Engineer: The target is an HTH MerR-type domain-containing protein from unclassified Candidatus Omnitrophota, possibly just one domain of it: MRRRENKDKKDEIFDIDEFDVEIDPQEPVYPLNVVCRLLGLNYWTLHEIVEEGLVHCEEKSRKNKLFSYRDIKRLKYIKYLIEDKGVNIKGIKVIFEIKGDI

The starting binder is a nanobody, numbered sequentially rather than by an antibody scheme: DVQLVESGGGLVHPGGSLRLSCAASGREARDPAHGWFRQAPGKDREFVAAINAQSAAGYYADSVQGRFTISRDNDKNSVYLQMNSLKPEDTAVYYCAAWAPSDRKKWLYFVMYWGRGTQVTVSS

The two are predicted to dock like this:
């Protein structure tokens, strides 16, 4: 959600906040088609990302894959690696599998 | 935070060898995984080799297994890629990369650093 900047700091915040549903960032609530639209990812790319295990979506049934808000943020990062750095899916998988120390 | 500078690229005949170096600078408390990726014109950037902070063992793409060796020197904060038996198909810009999970729990994001790349050309 975009934070609105203004010189009075307070004029129109209420409409978005009033409709802001309290969603647990980890709760899987976003269907795959919605995620594709939100992120500008095509279906094939998102499908491959899930099939390669880069994001672990919740399956409510065999046909209903749901993503959480945290999953969407992770997908946004994966999109950056693909689109801005040109890294293929296999390379992204290696990055996630061979992580550095925290 | 971390800056990566590659060196050692150049022109070499098929069957030859090159050693790429990646010097890391900047101050981070973590010891990230390091790796090499490469990108030929018109192709995706693909994984070549990686080594993580906890293990001396390298990980390699199938296309370079047995020919390339990744290593690191913690004293010099540097990572190396020894490339032997080079083939024309190895021609690409080689990018050094470093990455670690973010401090935000469950490592949802990685802090990822890339060098500017060094050209390797394998040609007669």
């Amino acid at each position: 959600m975009r934070r609105r900047e203004n010189k009075d700091k307070k004029d129109e915040i209420f409409d978005i906040d009033e409709f802001d549903v309290e969603i647990d960032p980890q709760e899987p609530v976003y269907p795959l088609n919605v995620v594709c639209r939100l992120l500008g990812l095509n279906y094939w790319t998102l499908h491959e990302i899930v099939e390669e295990g880069l994001v672990h979506c919740e399956e409510k049934s065999r046909k209903n894959k749901l993503f959480s808000y945290r999953d969407i943020k992770r997908l946004k990062y994966i999109k950056y690696l693909i689109e801005d750095k040109g890294v293929n899916i296999k390379g992204i998988k290696v990055i996630f599998e061979i992580k550095g120390d925290i | 935070d971390v800056q990566l500078v590659e060196s050692g690229g150049g022109l070499v005949h098929p069957g030859g060898s090159l050693r790429l170096s990646c010097a890391a600078s900047g101050r981070e408390a973590r010891d990230p995984a390091h790796g090499w990726f490469r990108q030929a014109p018109g192709k995706d950037r693909e994984f070549v080799a990686a080594i993580n902070a906890q293990s001396a063992a390298g990980y390699y793409a199938d296309s370079v297994q047995g020919r390339f060796t990744i290593s690191r020197d913690n004293d010099k904060n540097s990572v190396y890629l020894q490339m032997n038996s080079l083939k024309p198909e190895d021609t690409a810009v080689y990018y050094c990369a470093a990455w670690a999970p973010s401090d935000r729990k469950k490592w949802l994001y990685f802090v990822m650093y890339w060098g500017r790349g060094t050209q390797v050309t394998v040609s007669s």

Where does it sit?

Analyst: On a mostly helical site. The binder's CDR3 lies along target Arg70, Lys73, Tyr77 and the hydrophobic Ile95, Phe96 and Ile98, while its framework meets the loop around target Val87. All structures and outcomes here are model predictions, so experiments might show something different.

Engineer: Would changing CDR3 Trp99 to Phe likely compromise the binder's hold?

Analyst: Yes, the predicted hold is far weaker. Trp99 lies against target Ile95 and Ile98 and hydrogen-bonds to their backbone. The mutant has no reliable placement, perhaps because Phe is smaller and lacks the indole NH donor.

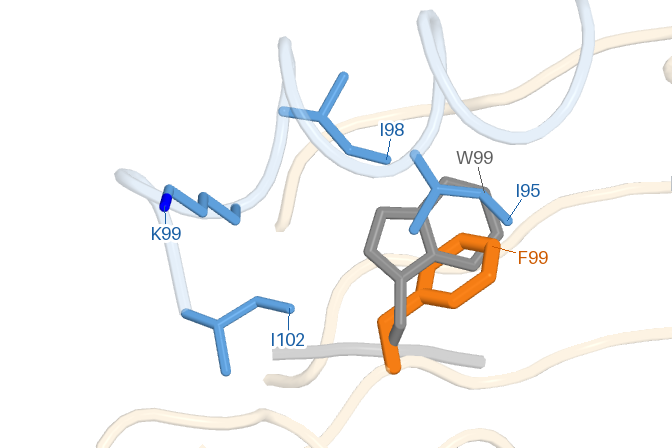
Trp99 to Phe near target Ile95 and Ile98, with the old side chain gray, the new one orange and target residues blue. Throughout, dashed lines are the polar contacts of just the one model drawn; a bond that most other predictions lack is treated as absent in the text.

Engineer: Rate Pro101 to Glu with Phe110 to Gln, both in CDR3: helps, hurts, or neutral?

Analyst: It helps predicted binding. Glu101 gives up proline's contacts with target Lys99 and Gly100. Gln110 loses Lys99 too, but stays against target Tyr77 and Phe96 and hydrogen-bonds to Tyr77 and Asp101. That polar pairing may help, though neither change is isolated. Both carry forward.

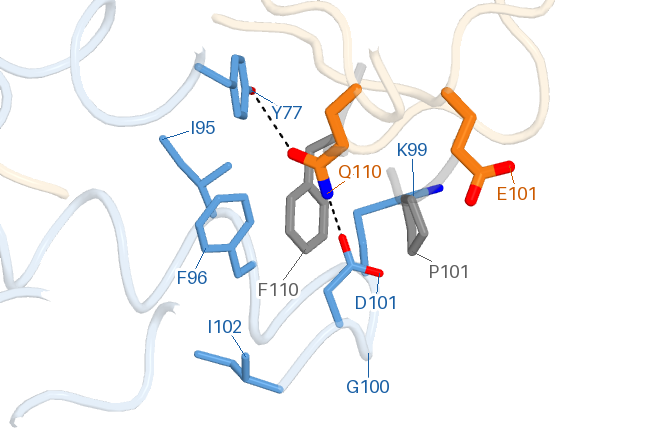
Pro101 to Glu and Phe110 to Gln, with target Tyr77, Phe96, Lys99 and Asp101.

Engineer: Does Lys106 to Asp with Met112 to Leu, also in CDR3, strengthen binding?

Analyst: No, predicted binding weakens. Asp106 trades a backbone hydrogen bond with target Lys73 for a salt bridge. Met112 reaches target Tyr77, Leu81 and Ile95, whereas the shorter, branched Leu keeps only Ile95. The lost packing may outweigh the charge pair.

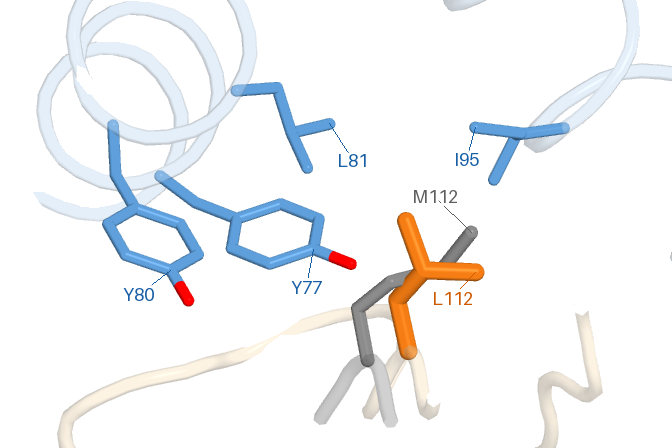
Met112 to Leu, with target Tyr77, Leu81 and Ile95.

Engineer: Does Trp99 to Thr with CDR3 Tyr109 to Trp compromise binding relative to the best design so far?

Analyst: Yes, severely, and the prediction finds no dependable arrangement. Thr cannot span target Ile95, Ile98 and Lys99 as Trp does, and the tyrosine that hydrogen-bonds to target Arg70 is gone. Given the Phe result, I suspect position 99, but both could contribute.

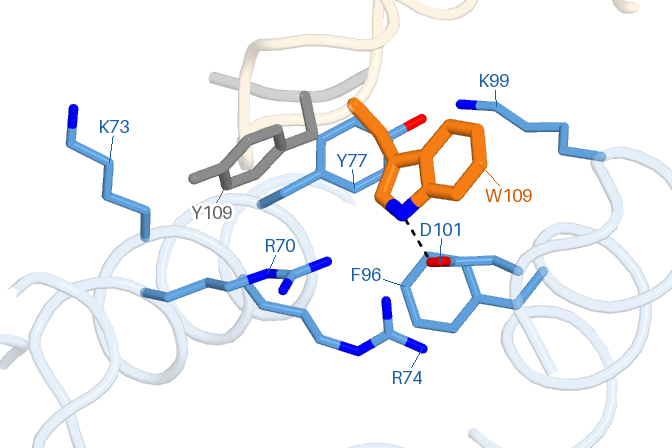
Tyr109 to Trp, with target Arg70, Lys73 and Arg74.

Engineer: I'm deciding whether to order the CDR2 mutant Asn52 to Arg. Does it bind better or worse?

Analyst: Better, as modelled. Asn only grazes target Ile98. The longer Arg lies against it and hydrogen-bonds to its backbone, which plausibly explains the gain. Arg52 joins the best design so far.

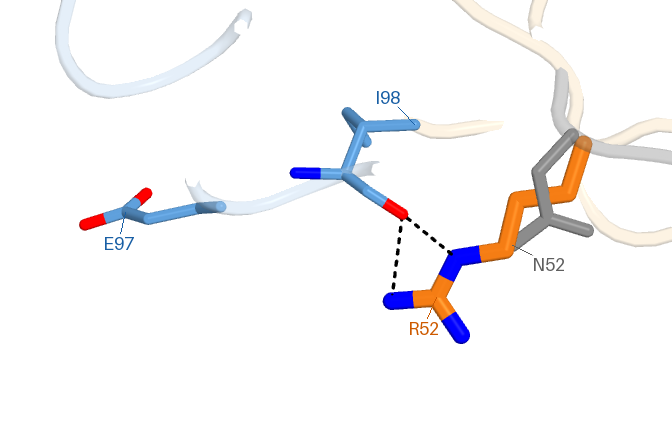
Asn52 to Arg, with target Glu97 and Ile98.

Engineer: Should Lys106 to Tyr with Gln110 to Trp be considered a downgrade?

Analyst: No, a predicted upgrade, and both carry forward. Lys106 has no stable contact by now, while Tyr rests against target Lys73, Lys76 and Tyr77. Trp110 keeps the hydrogen bond to target Asp101 and the packing with Tyr77 and Phe96, adding Ile95 and Lys99. Binder Leu108 also gains contacts. Rings suit lysine's long hydrocarbon stem, but the credit belongs to the pair.

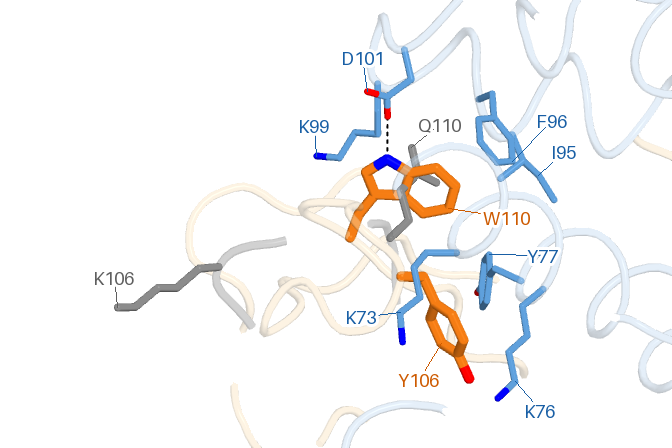
Lys106 to Tyr and Gln110 to Trp, with target Lys73, Lys76, Tyr77, Phe96 and Asp101.

Engineer: Would CDR2 Tyr59 to Trp with Tyr106 to His likely loosen the hold?

Analyst: Yes, the computed hold loosens. Trp59 meets target Ile98 just as Tyr does, but the smaller His106 loses target Lys73, Lys76 and Tyr77, and binder Leu108 slips off target Arg74 and Phe96. That suggests position 106 without proving it.

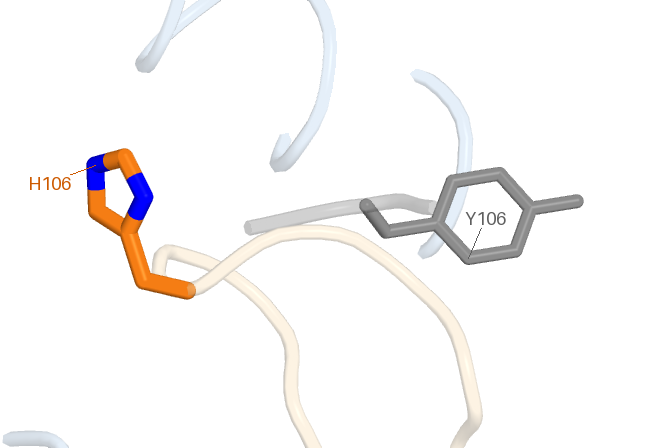
Tyr106 to His, with no target residue close enough to be drawn.

Engineer: How would you rate Tyr59 to Asp alone?

Analyst: Neutral in the prediction. Packing against target Ile98 dwindles to a light touch, so this ring apparently contributes little. Tyr59 stays.

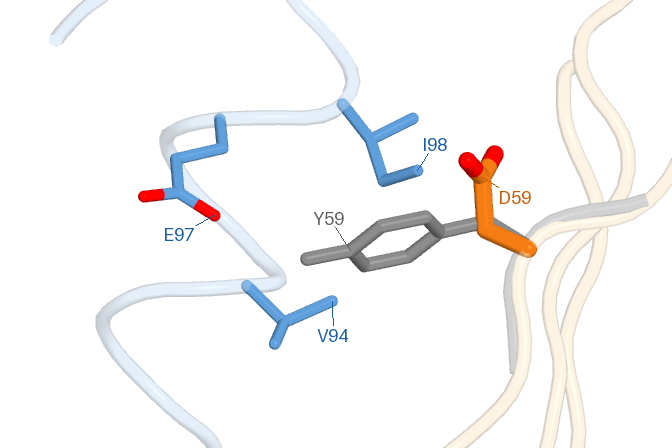
Tyr59 to Asp, with target Val94, Glu97 and Ile98.

Engineer: Does Trp107 to Arg with Leu108 to Lys, in CDR3, strengthen binding?

Analyst: No, modelled binding gets weaker. Trp107 covers target Pro25, Arg70 and Lys73, and Leu108 meets target Arg74, Tyr77 and Phe96. Neither replacement holds a lasting contact, and binder Tyr106 loses some of its own. Positive charges probably suit this basic surface poorly.

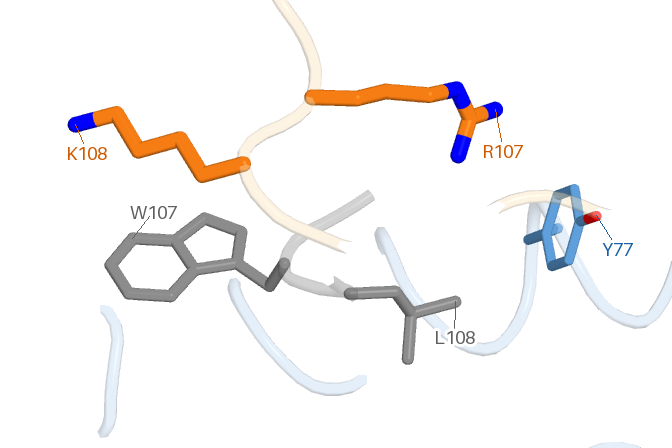
Trp107 to Arg and Leu108 to Lys, with target Tyr77.

Engineer: Does Tyr59 to Asp with Trp110 to Ala compromise binding?

Analyst: Yes, the predicted loss is large, with no trustworthy binding position. Since Asp59 alone is neutral, Ala110 is the likely cause. A methyl group cannot cover target Tyr77, Ile95, Phe96 and Lys99 or hydrogen-bond to Asp101.

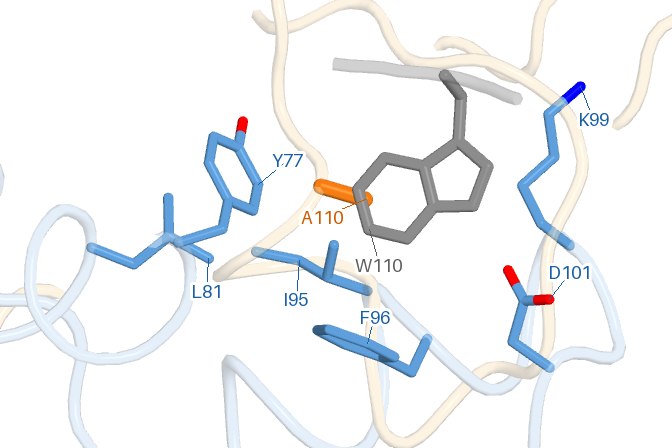
Trp110 to Ala, laid onto the earlier pose, with target Tyr77, Ile95, Phe96, Lys99 and Asp101.

Engineer: If I order CDR1 Ala33 to Thr with Tyr59 to Phe, should I expect better or worse binding?

Analyst: Neither, it's predicted to be about the same. Ala33 brushes target Ile98, and Thr merely brushes Lys99 as well. Phe59 keeps the contact with target Ile98, so the hydroxyl seems dispensable. Neither change is kept.

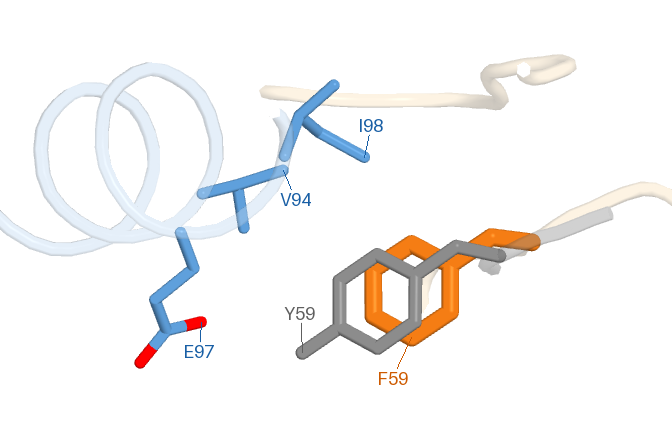
Tyr59 to Phe, with target Val94, Glu97 and Ile98.

Engineer: Is CDR1 Asp31 to Tyr with Tyr59 to Leu a downgrade?

Analyst: No, the prediction is essentially a lateral move. Position 31 loses a faint contact with target Lys99, and Leu59 only skims target Val94 and Ile98. Both positions look peripheral, and the best design so far stands.

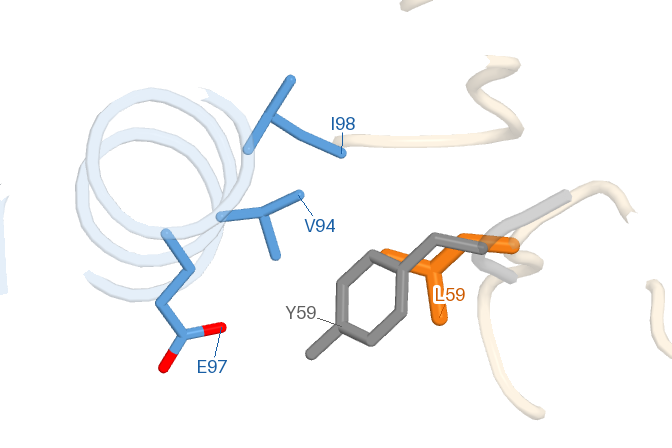
Tyr59 to Leu, with target Val94, Glu97 and Ile98.

Engineer: Would Tyr106 to Asp with Met112 to Phe likely compromise the hold?

Analyst: Yes, a weaker hold is expected. Asp106 loses the tyrosine's contacts. Phe112 keeps target Ile95 and adds Tyr80, Leu81, Lys85 and Val87, but the binder shifts, pulling its framework Phe37 and Asp44 off the target. A richer local contact may come at the expense of the overall fit.

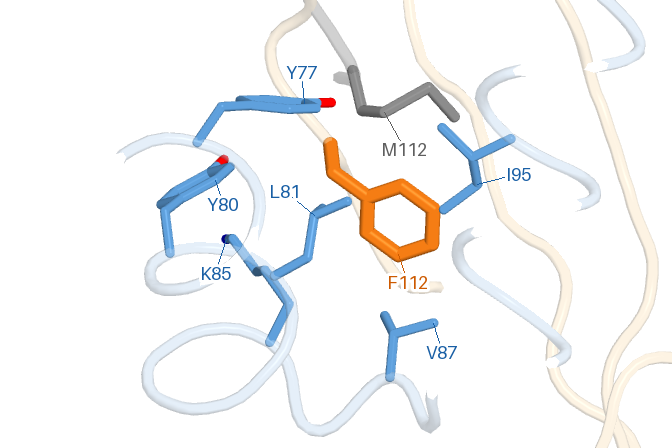
Met112 to Phe, with target Tyr80, Leu81, Lys85, Val87 and Ile95.

Engineer: Helps, hurts, or neutral: Asp31 to Glu with CDR2 Ala50 to Tyr?

Analyst: It hurts predicted binding. Glu31 finds no regular partner. Tyr50 adds target Val94 to alanine's contact with Ile98, but binder Arg52 and Tyr59 stop resting on Ile98. The large ring may crowd out its neighbors.

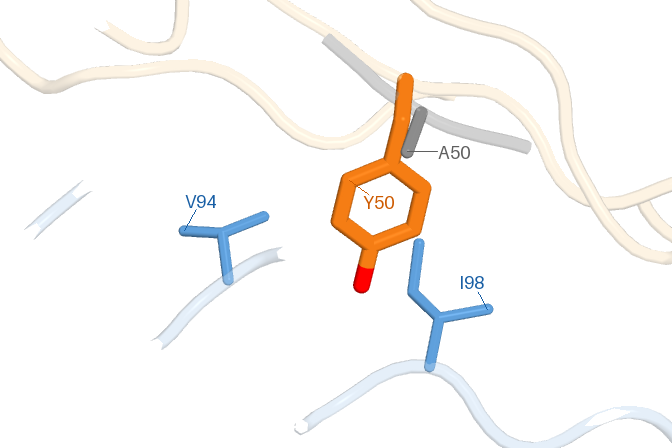
Ala50 to Tyr, with target Val94 and Ile98.

Engineer: Does Trp110 to Tyr strengthen binding?

Analyst: No, computed binding is far weaker. Tyr still meets target Tyr77, Phe96 and Lys99 and hydrogen-bonds to Asp101, but misses Ile95, and binder Tyr106 and Leu108 lose contacts. The larger indole may support the whole loop, though the contacts don't fully explain so steep a drop.

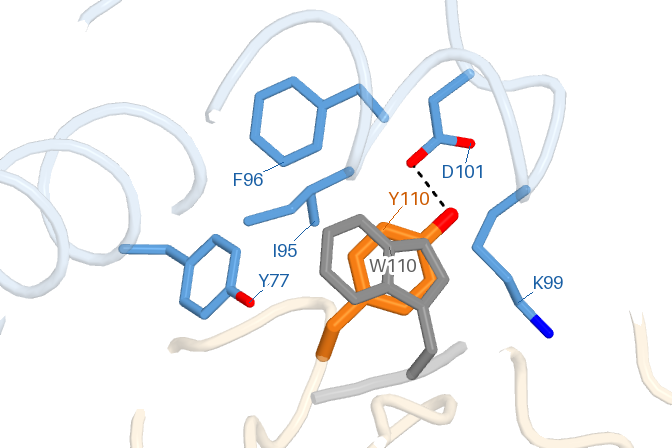
Trp110 to Tyr, with target Tyr77, Ile95, Phe96, Lys99 and Asp101.

Engineer: Does Trp110 to Glu compromise binding relative to the best design so far?

Analyst: Yes, it's predicted to, though less than Tyr. Glu forms salt bridges with target Arg74 and Lys99, but loses Ile95 and Phe96 and sits near the like-charged target Asp101. Binder Tyr106 and Leu108 again lose contacts. The charge pairs seem to compensate only partly.

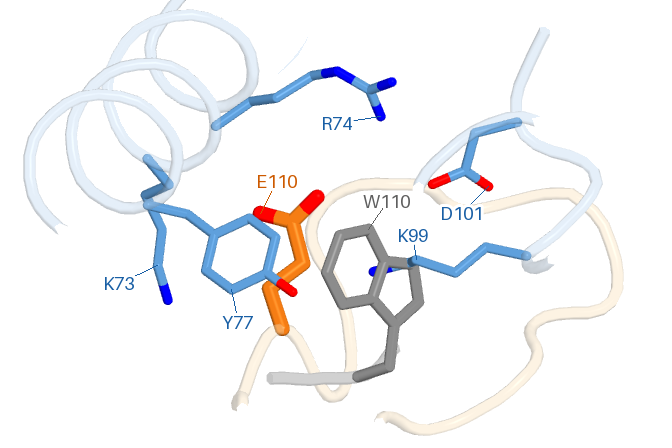
Trp110 to Glu, with target Arg74, Tyr77, Lys99 and Asp101.

Engineer: Would an order for Ala50 to Ser with CDR3 Lys105 to Tyr get me better or worse binding?

Analyst: Worse, predicted binding drops. The more polar Ser50 keeps only slight contact with target Ile98, and binder Tyr59 leaves that residue. Tyr105 loses lysine's glancing contact with target Lys73. Weaker coverage of Ile98 may matter, but the changes can't be separated.

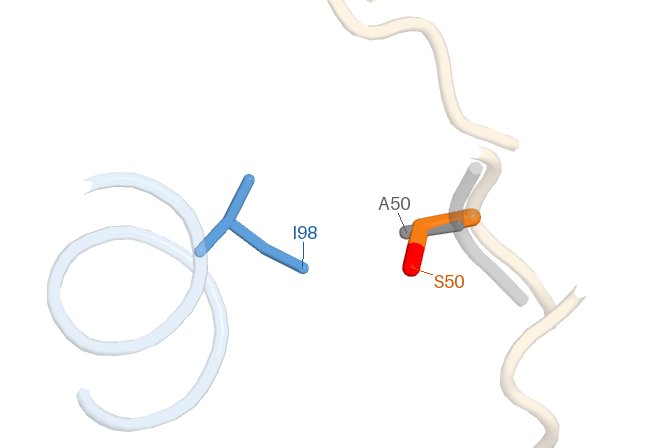
Ala50 to Ser, with target Ile98.

Engineer: Which design is best overall?

Analyst: The one carrying Asn52 to Arg, Pro101 to Glu, Lys106 to Tyr and Phe110 to Trp by way of Gln. It is predicted to bind far better than the start, with a confidently modelled interface: DVQLVESGGGLVHPGGSLRLSCAASGREARDPAHGWFRQAPGKDREFVAAIRAQSAAGYYADSVQGRFTISRDNDKNSVYLQMNSLKPEDTAVYYCAAWAESDRKYWLYWVMYWGRGTQVTVSS

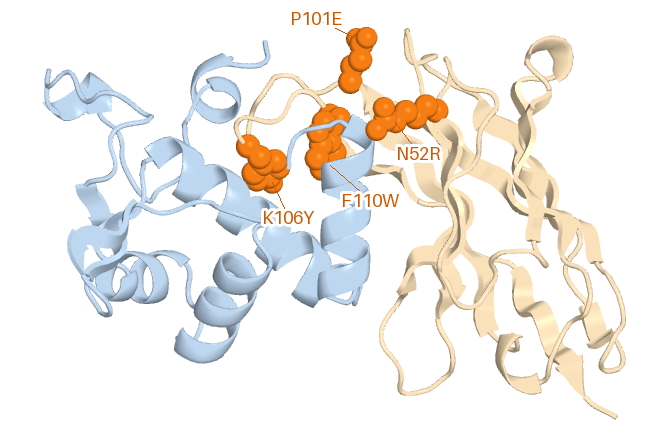
The whole final complex, with the target pale blue, the binder pale orange and side chains that differ from the start as orange spheres.

Engineer: What does this target want from a binder?

Analyst: The predictions favor tryptophans at binder positions 99 and 110, each combining broad packing around target Ile95 with a hydrogen bond. They favor Tyr106, Trp107 and Leu108 over the basic helix bearing target Lys73, and Arg52 reaching the backbone of target Ile98. Small, nonpolar Ala50 and flexible Met112 look worth keeping, though their replacements appear only in pairs. Framework Phe37, Arg45 and Trp114 remain around target Val87, but their importance is untested. Positions 31, 33 and 59 appear fairly tolerant.

The predictions argue against shrinking either key tryptophan, putting positive charges at 107 and 108 together, trading hydrophobic packing for salt bridges, or adding bulk that displaces neighboring contacts.